The target is the cell shape determination protein CcmA from Burkholderiales, and the binder is a nanobody (VHH).

Target sequence: MNDQKDMSKENSIFIGEGVVFKGSIKAPNQAIISGKFDGELDARDVLIGASGVVTGKTTAQFVDVKGELNESVISRELLIVRGTGRVRGTVTYGEIEIERGGQVKGDMIQR

Starting nanobody: DVQLVESGGGLVQAGGSLRLSCAASGFTFSSYDVYWGRQAPGKGREWVSDIDKDGGSTYYASSVKGRFTISRDNAKNTLYLQMNNLKPEDTALYYCVKQTGSNGSNYNAVWGQGTQVTVSS

A model of the two together, with the target as the first chain:
Amino acid sequence: MNDQKDMSKENSIFIGEGVVFKGSIKAPNQAIISGKFDGELDARDVLIGASGVVTGKTTAQFVDVKGELNESVISRELLIVRGTGRVRGTVTYGEIEIERGGQVKGDMIQR
Amino acid sequence: DVQLVESGGGLVQAGGSLRLSCAASGFTFSSYDVYWGRQAPGKGREWVSDIDKDGGSTYYASSVKGRFTISRDNAKNTLYLQMNNLKPEDTALYYCVKQTGSNGSNYNAVWGQGTQVTVSS
Repeated sequence: MNDQKDMSKENSIFIGEGVVFKGSIKAPNQAIISGKFDGELDARDVLIGASGVVTGKTTAQFVDVKGELNESVISRELLIVRGTGRVRGTVTYGEIEIERGGQVKGDMIQR
Repeated sequence: DVQLVESGGGLVQAGGSLRLSCAASGFTFSSYDVYWGRQAPGKGREWVSDIDKDGGSTYYASSVKGRFTISRDNAKNTLYLQMNNLKPEDTALYYCVKQTGSNGSNYNAVWGQGTQVTVSS
């Protein structure tokens, strides 16, 4: 079980390492993804852990990527790509921060 | 100047196949990751598929996975997209793009003019 300690936040979801999920999720607060997610993900904050692999359409205010984020992301305020992070596809953001070692490939669109 | 010239588009019936080519010149093709994008009428640009500079890793949008295959021939400076089981939703201008760095910035990206693919039902 790979859960945030003492996180009892309403309107949030955690997908742990080893979980494989396909579908659509709306989490008005946080979505923390350390497993494999394929589909549509809509949250205020999306945090992709180092083992997380998200493919499909991700929409959020803030996105923080240590793992992989593929196909489409819309991060209205800030997209942070950490040193291990790999983002690929159509990447739309308000502001972007790429740490040394982080990678973004594909079409980058600032709004 | 760096050039990317796409070819192989056309009109095809749904279920059919097309093979797109992107001929690269004016740079060391084998040193850069390249990708295919597309733009349907009245829609924004959509990333379709990319391939690492050595051809070792390939990636696909969910809408084309299993139907499209990206490849490159670094000796011929050419990027390919094999498109099978084409659907009307695949109708778009298809273009190839040279990436300029690990951050994927569009400022220094070089874009081809595109080749039109039209899929009739």

The site is made mostly of strands. It includes the target's Glu71, Arg88 and the stretch from Val104 to Met108, where charged Lys105 and Asp107 flank Gly106. All structures and binding effects described here come from computation, and none is measured.

Residues are numbered sequentially along each chain, without an antibody numbering scheme. Each design applies a few swaps to the parent, meaning the best design so far, and is compared with it.

## Design 1: D33T+Y35V+G104I

In CDR1, Asp33 forms a salt bridge with target Lys105, and Tyr35 rests on target Gly106. Gly104 in CDR3 only grazes the target. The design ranks far worse and cannot be placed reliably. Lost CDR1 contacts or added bulk in CDR3 could be responsible.

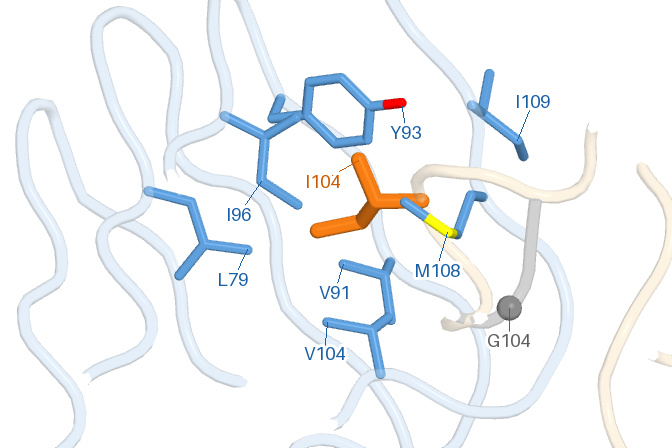
G104I laid onto the parent's pose, with the old residue gray, the new one orange and target residues, including Val104 and Met108, blue. Dashes in these pictures mark polar contacts in a single prediction; some don't hold up in repeat predictions, and the text doesn't count them.

## Design 2: D50I+N103D

Asp50 in CDR2 pairs with target Arg88, while Asn103 in CDR3 brushes target Ile98 and Val104. The swaps are predicted to be harmful. No dependable pose emerges, plausibly because isoleucine cannot balance the arginine's charge.

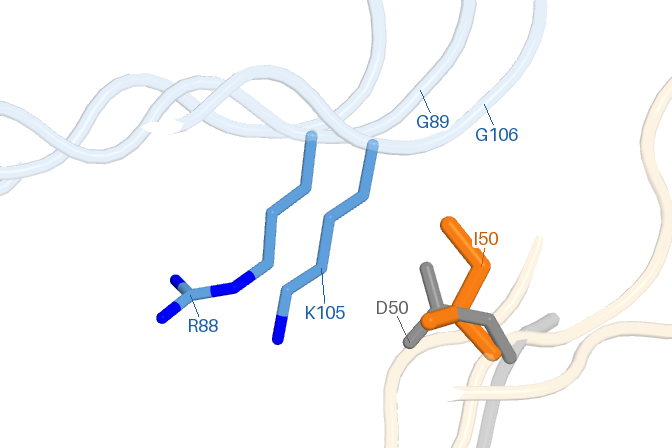
D50I beside target Arg88, Gly89, Lys105 and Gly106.

## Design 3: N106Y+Y107T

In CDR3, Asn106 lies against target Met108, and Tyr107 has no lasting contact. The modelled interface improves, and this design becomes the parent. The nanobody shifts: its Asp33 reaches target Arg88, and its framework Trp47 meets target Gly106 and Asp107, while some earlier contacts lapse. The new Tyr106 only skims the target and Thr107 stays free, so their own contacts do not explain the gain.

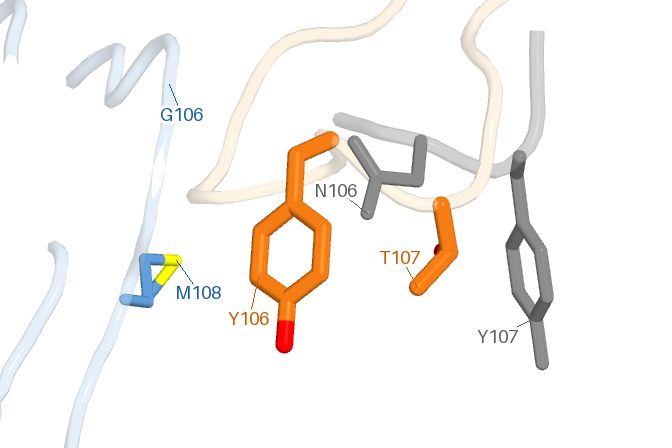
N106Y+Y107T near target Gly106 and Met108, with the old binder laid onto the new pose.

## Design 4: K53S+S105V+N108S

Lys53 in CDR2 and Asn108 in CDR3 have no stable partners, and Ser105 lightly touches target Val104. This design ranks far better and is the new parent.

The pose shifts again. Val105 packs against target Met108, and Ser108 makes a backbone hydrogen bond with target Gly106 plus a hydrogen bond to target Asp107. Ser53 stays unengaged. Binder Gly104 and Tyr106 also pair with the target's backbone, and binder Tyr35 now bonds to target Asp107. The gain probably reflects CDR3 lying along the target like an extra strand, a shape valine suits, though no single swap can be credited.

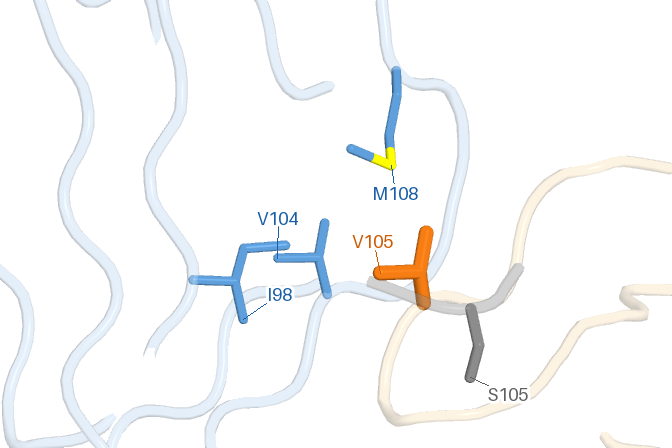
S105V with target Ile98, Val104 and Met108.

## Design 5: D50N+Y106S

Asp50 bridges to target Arg88. Tyr106 covers target Lys105 and pairs with the backbone of target Val104 and Gly106. The change is computed to be strongly unfavorable, leaving the pose uncertain. Asparagine lacks the charge and serine the ring, and either loss may matter.

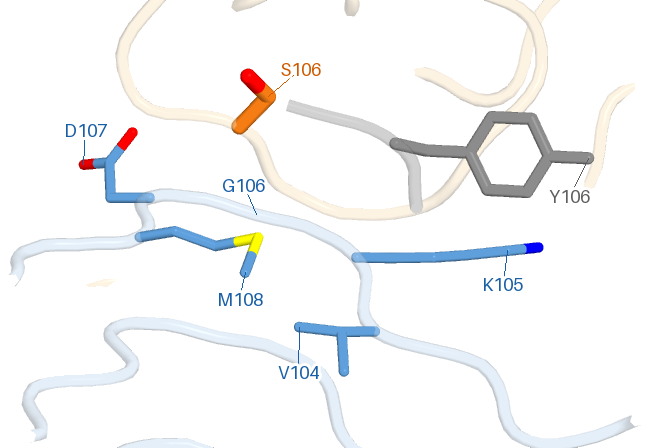
Y106S laid onto the parent's pose beside target Val104 to Met108.

## Design 6: G104V+Y106D+T107N

Gly104 and Tyr106 bond to the target's backbone, and Thr107 leans on target Met108. The modelled interface deteriorates sharply. In a shifted pose, the binder's Val104 meets target Ile98, but its Asp106 and Asn107 find no steady partners. One new hydrophobic contact apparently cannot replace the strand pairing.

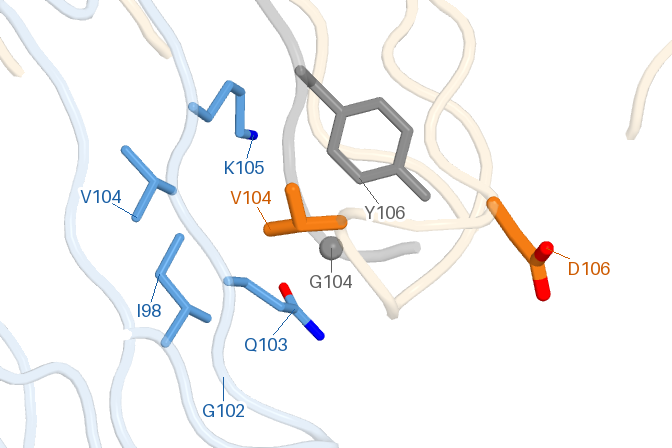
G104V+Y106D near target Ile98, Val104 and Lys105.

## Design 7: Y35V+D50N+Y106F

Tyr35, Asp50 and Tyr106 engage the target's Asp107, Arg88 and Lys105, respectively. The result ranks far worse, with no clear binding mode. Phenylalanine keeps the ring, so suspicion falls more on the loss of Tyr35's hydrogen bond and Asp50's charge.

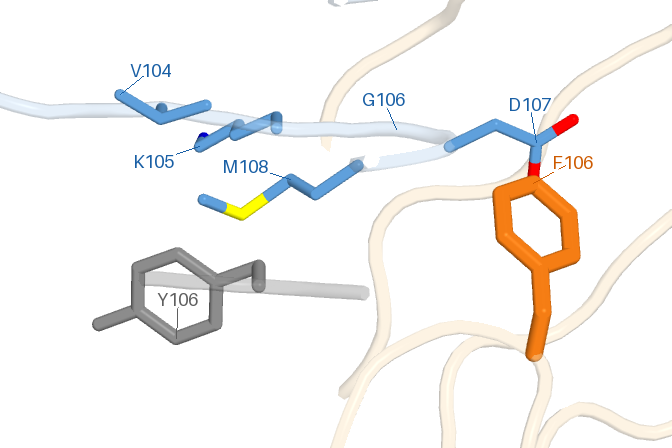
Y106F laid onto the parent's pose along target Val104 to Met108.

## Design 8: D33W+Y35H+D52W

Asp33 pairs with target Lys105, Tyr35 bonds to target Asp107, and Asp52 in CDR2 sits at the fringe of target Arg88 and Lys105. These swaps are predicted to be very harmful. The pose is unresolved, perhaps because bulky neutral rings replace small acids facing a positive patch.

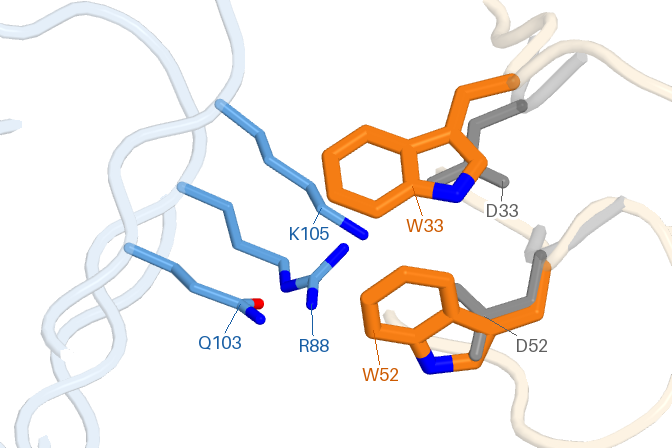
D33W+D52W laid onto the parent's pose near target Arg88, Gln103 and Lys105.

## Design 9: Y106I+S108P+A109N

Tyr106 and Ser108 both bond to the backbone of target Gly106, while Ala109 has no regular contact. The design ranks far worse. After a shift, Ile106 lies on target Met108 and Asn109 bonds to target Gly106, but Pro108 is disengaged. Proline has no backbone NH to donate, which may help undo the pairing.

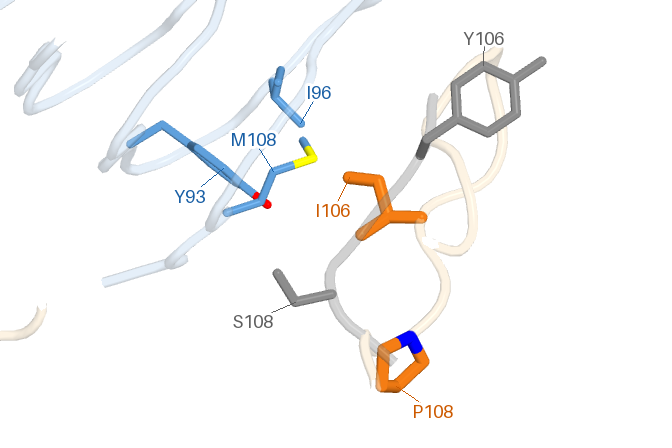
Y106I+S108P near target Tyr93, Ile96 and Met108, with the old binder laid onto the new pose.

## Design 10: D50N+V105K+Y106I

Asp50 pairs with target Arg88, Val105 touches target Met108, and Tyr106 lies over target Lys105. The combination is computed to be highly unfavorable and gives no trustworthy pose. Besides removing an acid and a ring, it puts a charge at a hydrophobic contact, and any of these could contribute.

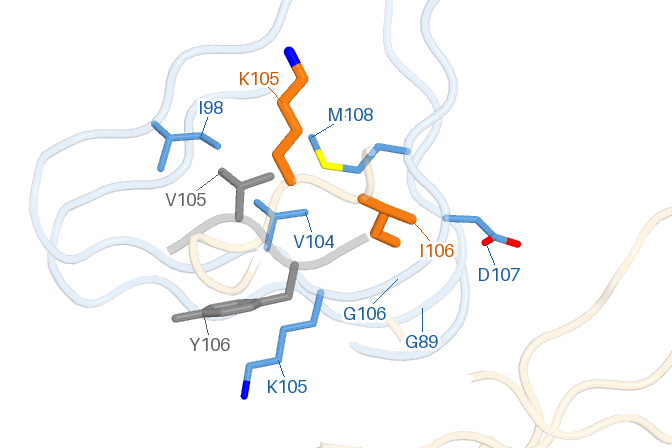
V105K+Y106I laid onto the parent's pose near target Ile98, Lys105 and Met108.

## Design 11: S57E+Q99L+Y106F

Ser57 in CDR2 has no steady partner, Gln99 in CDR3 grazes target Lys105 and Gly106, and Tyr106 rests on target Lys105. The ranking is essentially unchanged, and the parent is kept. Phe106 preserves both the packing and the backbone bonds, suggesting that the tyrosine hydroxyl is dispensable. Leu99 settles against target Gly106, and Glu57 remains free.

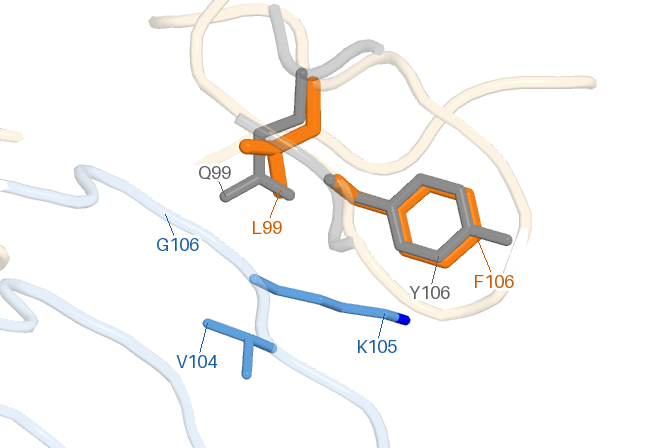
Q99L+Y106F with target Val104, Lys105 and Gly106.

## Design 12: D52S+Q99M+T100H

Asp52 and Gln99 make only glancing contacts around target Lys105, and Thr100 in CDR3 makes none that last. The modelled interface deteriorates greatly. Met99 packs against target Lys105, but Ser52 and His100 are unengaged, and binder Tyr35, Trp47 and Lys65 lose contacts. Less negative charge near the positive patch may contribute, though the local contacts leave the cause unclear.

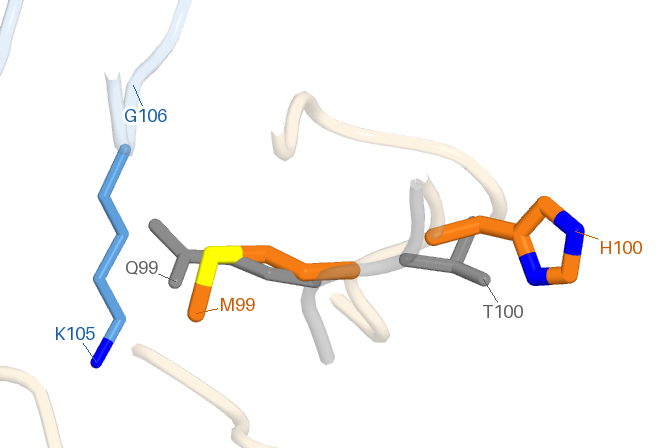
Q99M+T100H beside target Lys105 and Gly106.

## Design 13: D33Y+D50G

Asp33 and Asp50 form salt bridges with target Lys105 and Arg88, respectively. Replacing both is predicted to be very harmful, and the nanobody finds no convincing position. The two acids probably help to orient it on the target.

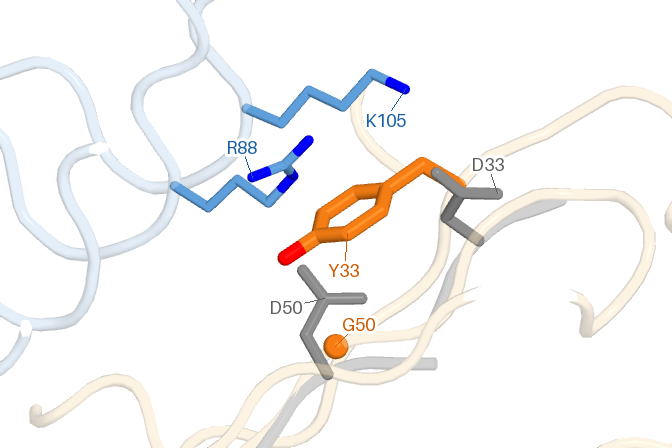
D33Y+D50G with target Arg88 and Lys105.

## Design 14: D50I+G104R+Y106R

Asp50 engages target Arg88, while Gly104 and Tyr106 bond to the backbone of target Val104. This design ranks far worse, with its placement in doubt. Removing an acid and adding two arginines near the target's basic residues likely turns attraction into repulsion.

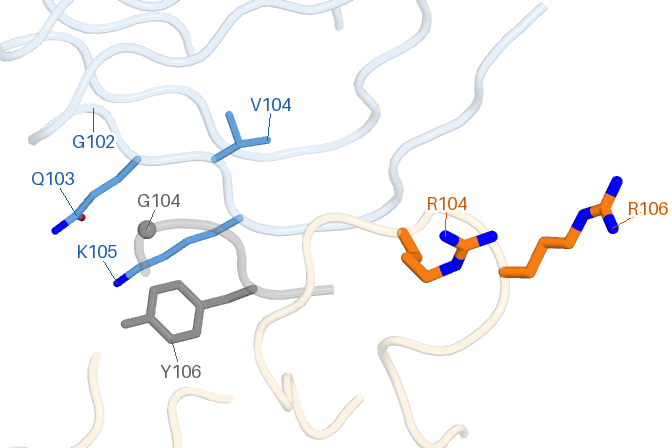
G104R+Y106R laid onto the parent's pose beside target Gly102 to Lys105.

## Design 15: D33G+Y59L

Asp33 pairs with target Lys105, and Tyr59 in CDR2 lies against target Arg88. The pair of swaps is computed to be strongly unfavorable. Leu59 still reaches target Arg88 and adds target Asn70, but Gly33 has no partner, and hydrogen bonds to target Asp107 disappear. Binder Glu46 also nears the like charge of target Glu71. The missing salt bridge is a plausible cause, although it is not isolated here.

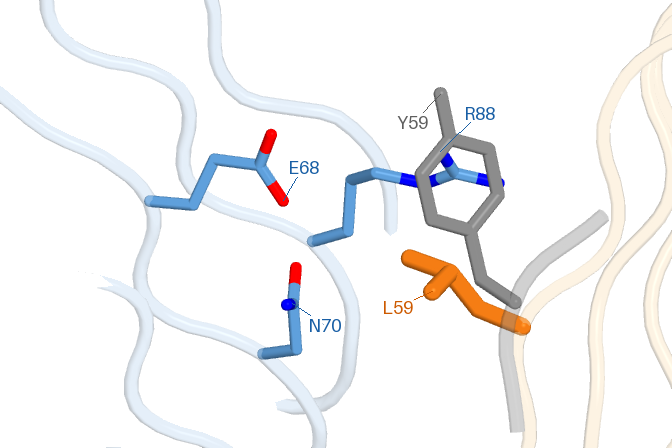
Y59L near target Glu68, Asn70 and Arg88.

## Design 16: D52S+Y106I+S108N

Asp52 borders the positive patch, Tyr106 and Ser108 pair with the target's backbone, and Ser108 also bonds to target Asp107. The design ranks far worse and yields no reliable pose. Backbone bonds need no particular side chain in principle, but these replacements may fit poorly along the strand.

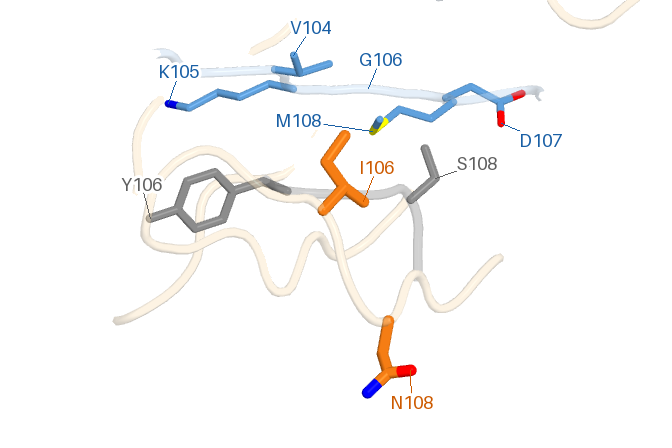
Y106I+S108N beside target Val104 to Met108.

## Design 17: Y59K+T107A

Tyr59 packs against target Arg88, and Thr107 against target Met108. The swaps are predicted to be severely harmful, and the binding mode becomes uncertain. Lysine may repel the arginine, while alanine offers the methionine less surface.

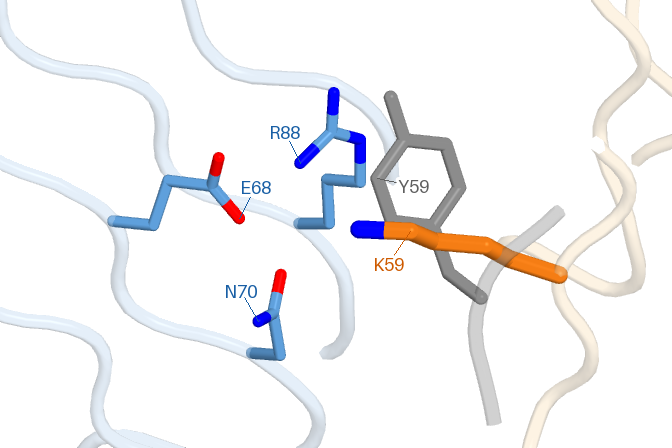
Y59K near target Glu68, Asn70 and Arg88.

## Design 18: D52W+Q99W+V105D

Asp52 and Gln99 skim target Lys105, and Val105 sits on target Met108. The change is computed to be highly unfavorable, without a well-defined pose. The tryptophans may crowd the interface, and aspartate is a poor match for methionine's nonpolar side chain.

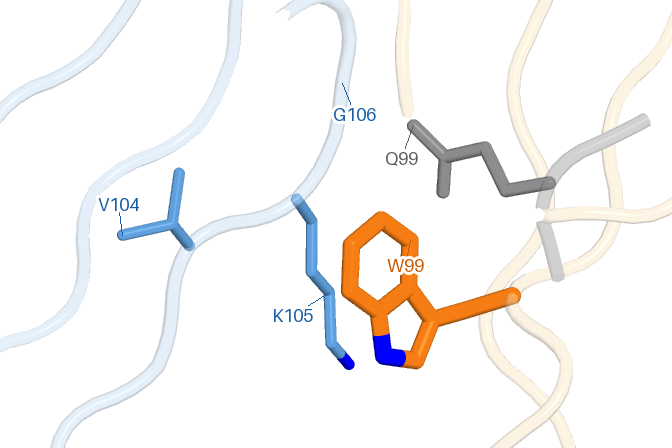
Q99W with target Val104, Lys105 and Gly106.

## Design 19: Y35W+D50S+S108D

Tyr35 and Ser108 both bond to target Asp107, and Asp50 pairs with target Arg88. The modelled interface deteriorates. Trp35 packs against target Gly106 and Asp107, and binder Gln99 gains a hydrogen bond, but Ser50 and Asp108 hold no lasting contacts. The new packing seems not to repay the lost polar bonds, and target Asp107 may repel the added acid.

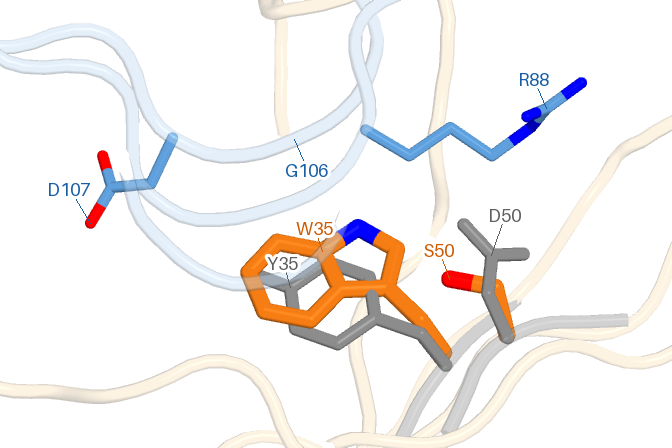
Y35W+D50S with target Arg88, Gly106 and Asp107.

## The resulting nanobody

Design 4 is the best overall. It carries K53S+S105V+N106Y+Y107T+N108S and ranks far better than the start, with a moderately confident predicted interface.

Final sequence: DVQLVESGGGLVQAGGSLRLSCAASGFTFSSYDVYWGRQAPGKGREWVSDIDSDGGSTYYASSVKGRFTISRDNAKNTLYLQMNNLKPEDTALYYCVKQTGSNGVYTSAVWGQGTQVTVSS

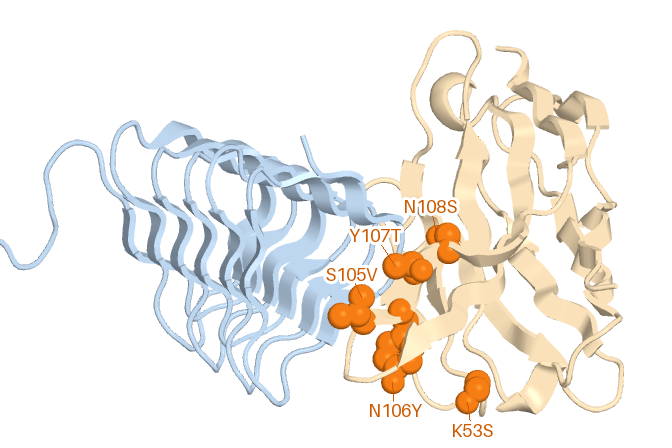
The whole final complex, with the target pale blue, the binder pale orange and side chains that differ from the start as orange spheres.

## What CcmA wants from a binder

The predictions favor a CDR3 that runs along the target's Val104 to Met108, with backbone hydrogen bonds from binder positions 104, 106 and 108. The preferred residues are glycine at 104, an aromatic ring at 106 over target Lys105, and a small hydrogen-bonding serine at 108. Between them, binder Val105 and Thr107 supply compact, branched side chains against target Met108.

They also favor acids facing the target's positive patch: Asp33 for target Lys105, Asp50 for target Arg88, and Asp52 nearby. Every design that replaces one of these ranks worse, though always alongside other swaps. Binder Tyr35 offers a hydrogen bond to target Asp107, and Tyr59 a flat surface for target Arg88. The framework residues Arg45, Trp47, Ala61, Ser62 and Lys65 complete the modelled interface, but no swap tests them.

By these predictions, the changes to avoid are neutralizing the acids, adding positive charge near target Arg88 or Lys105, placing a charge against target Met108, and disturbing the CDR3 pairing with proline or a nonaromatic residue at binder position 106.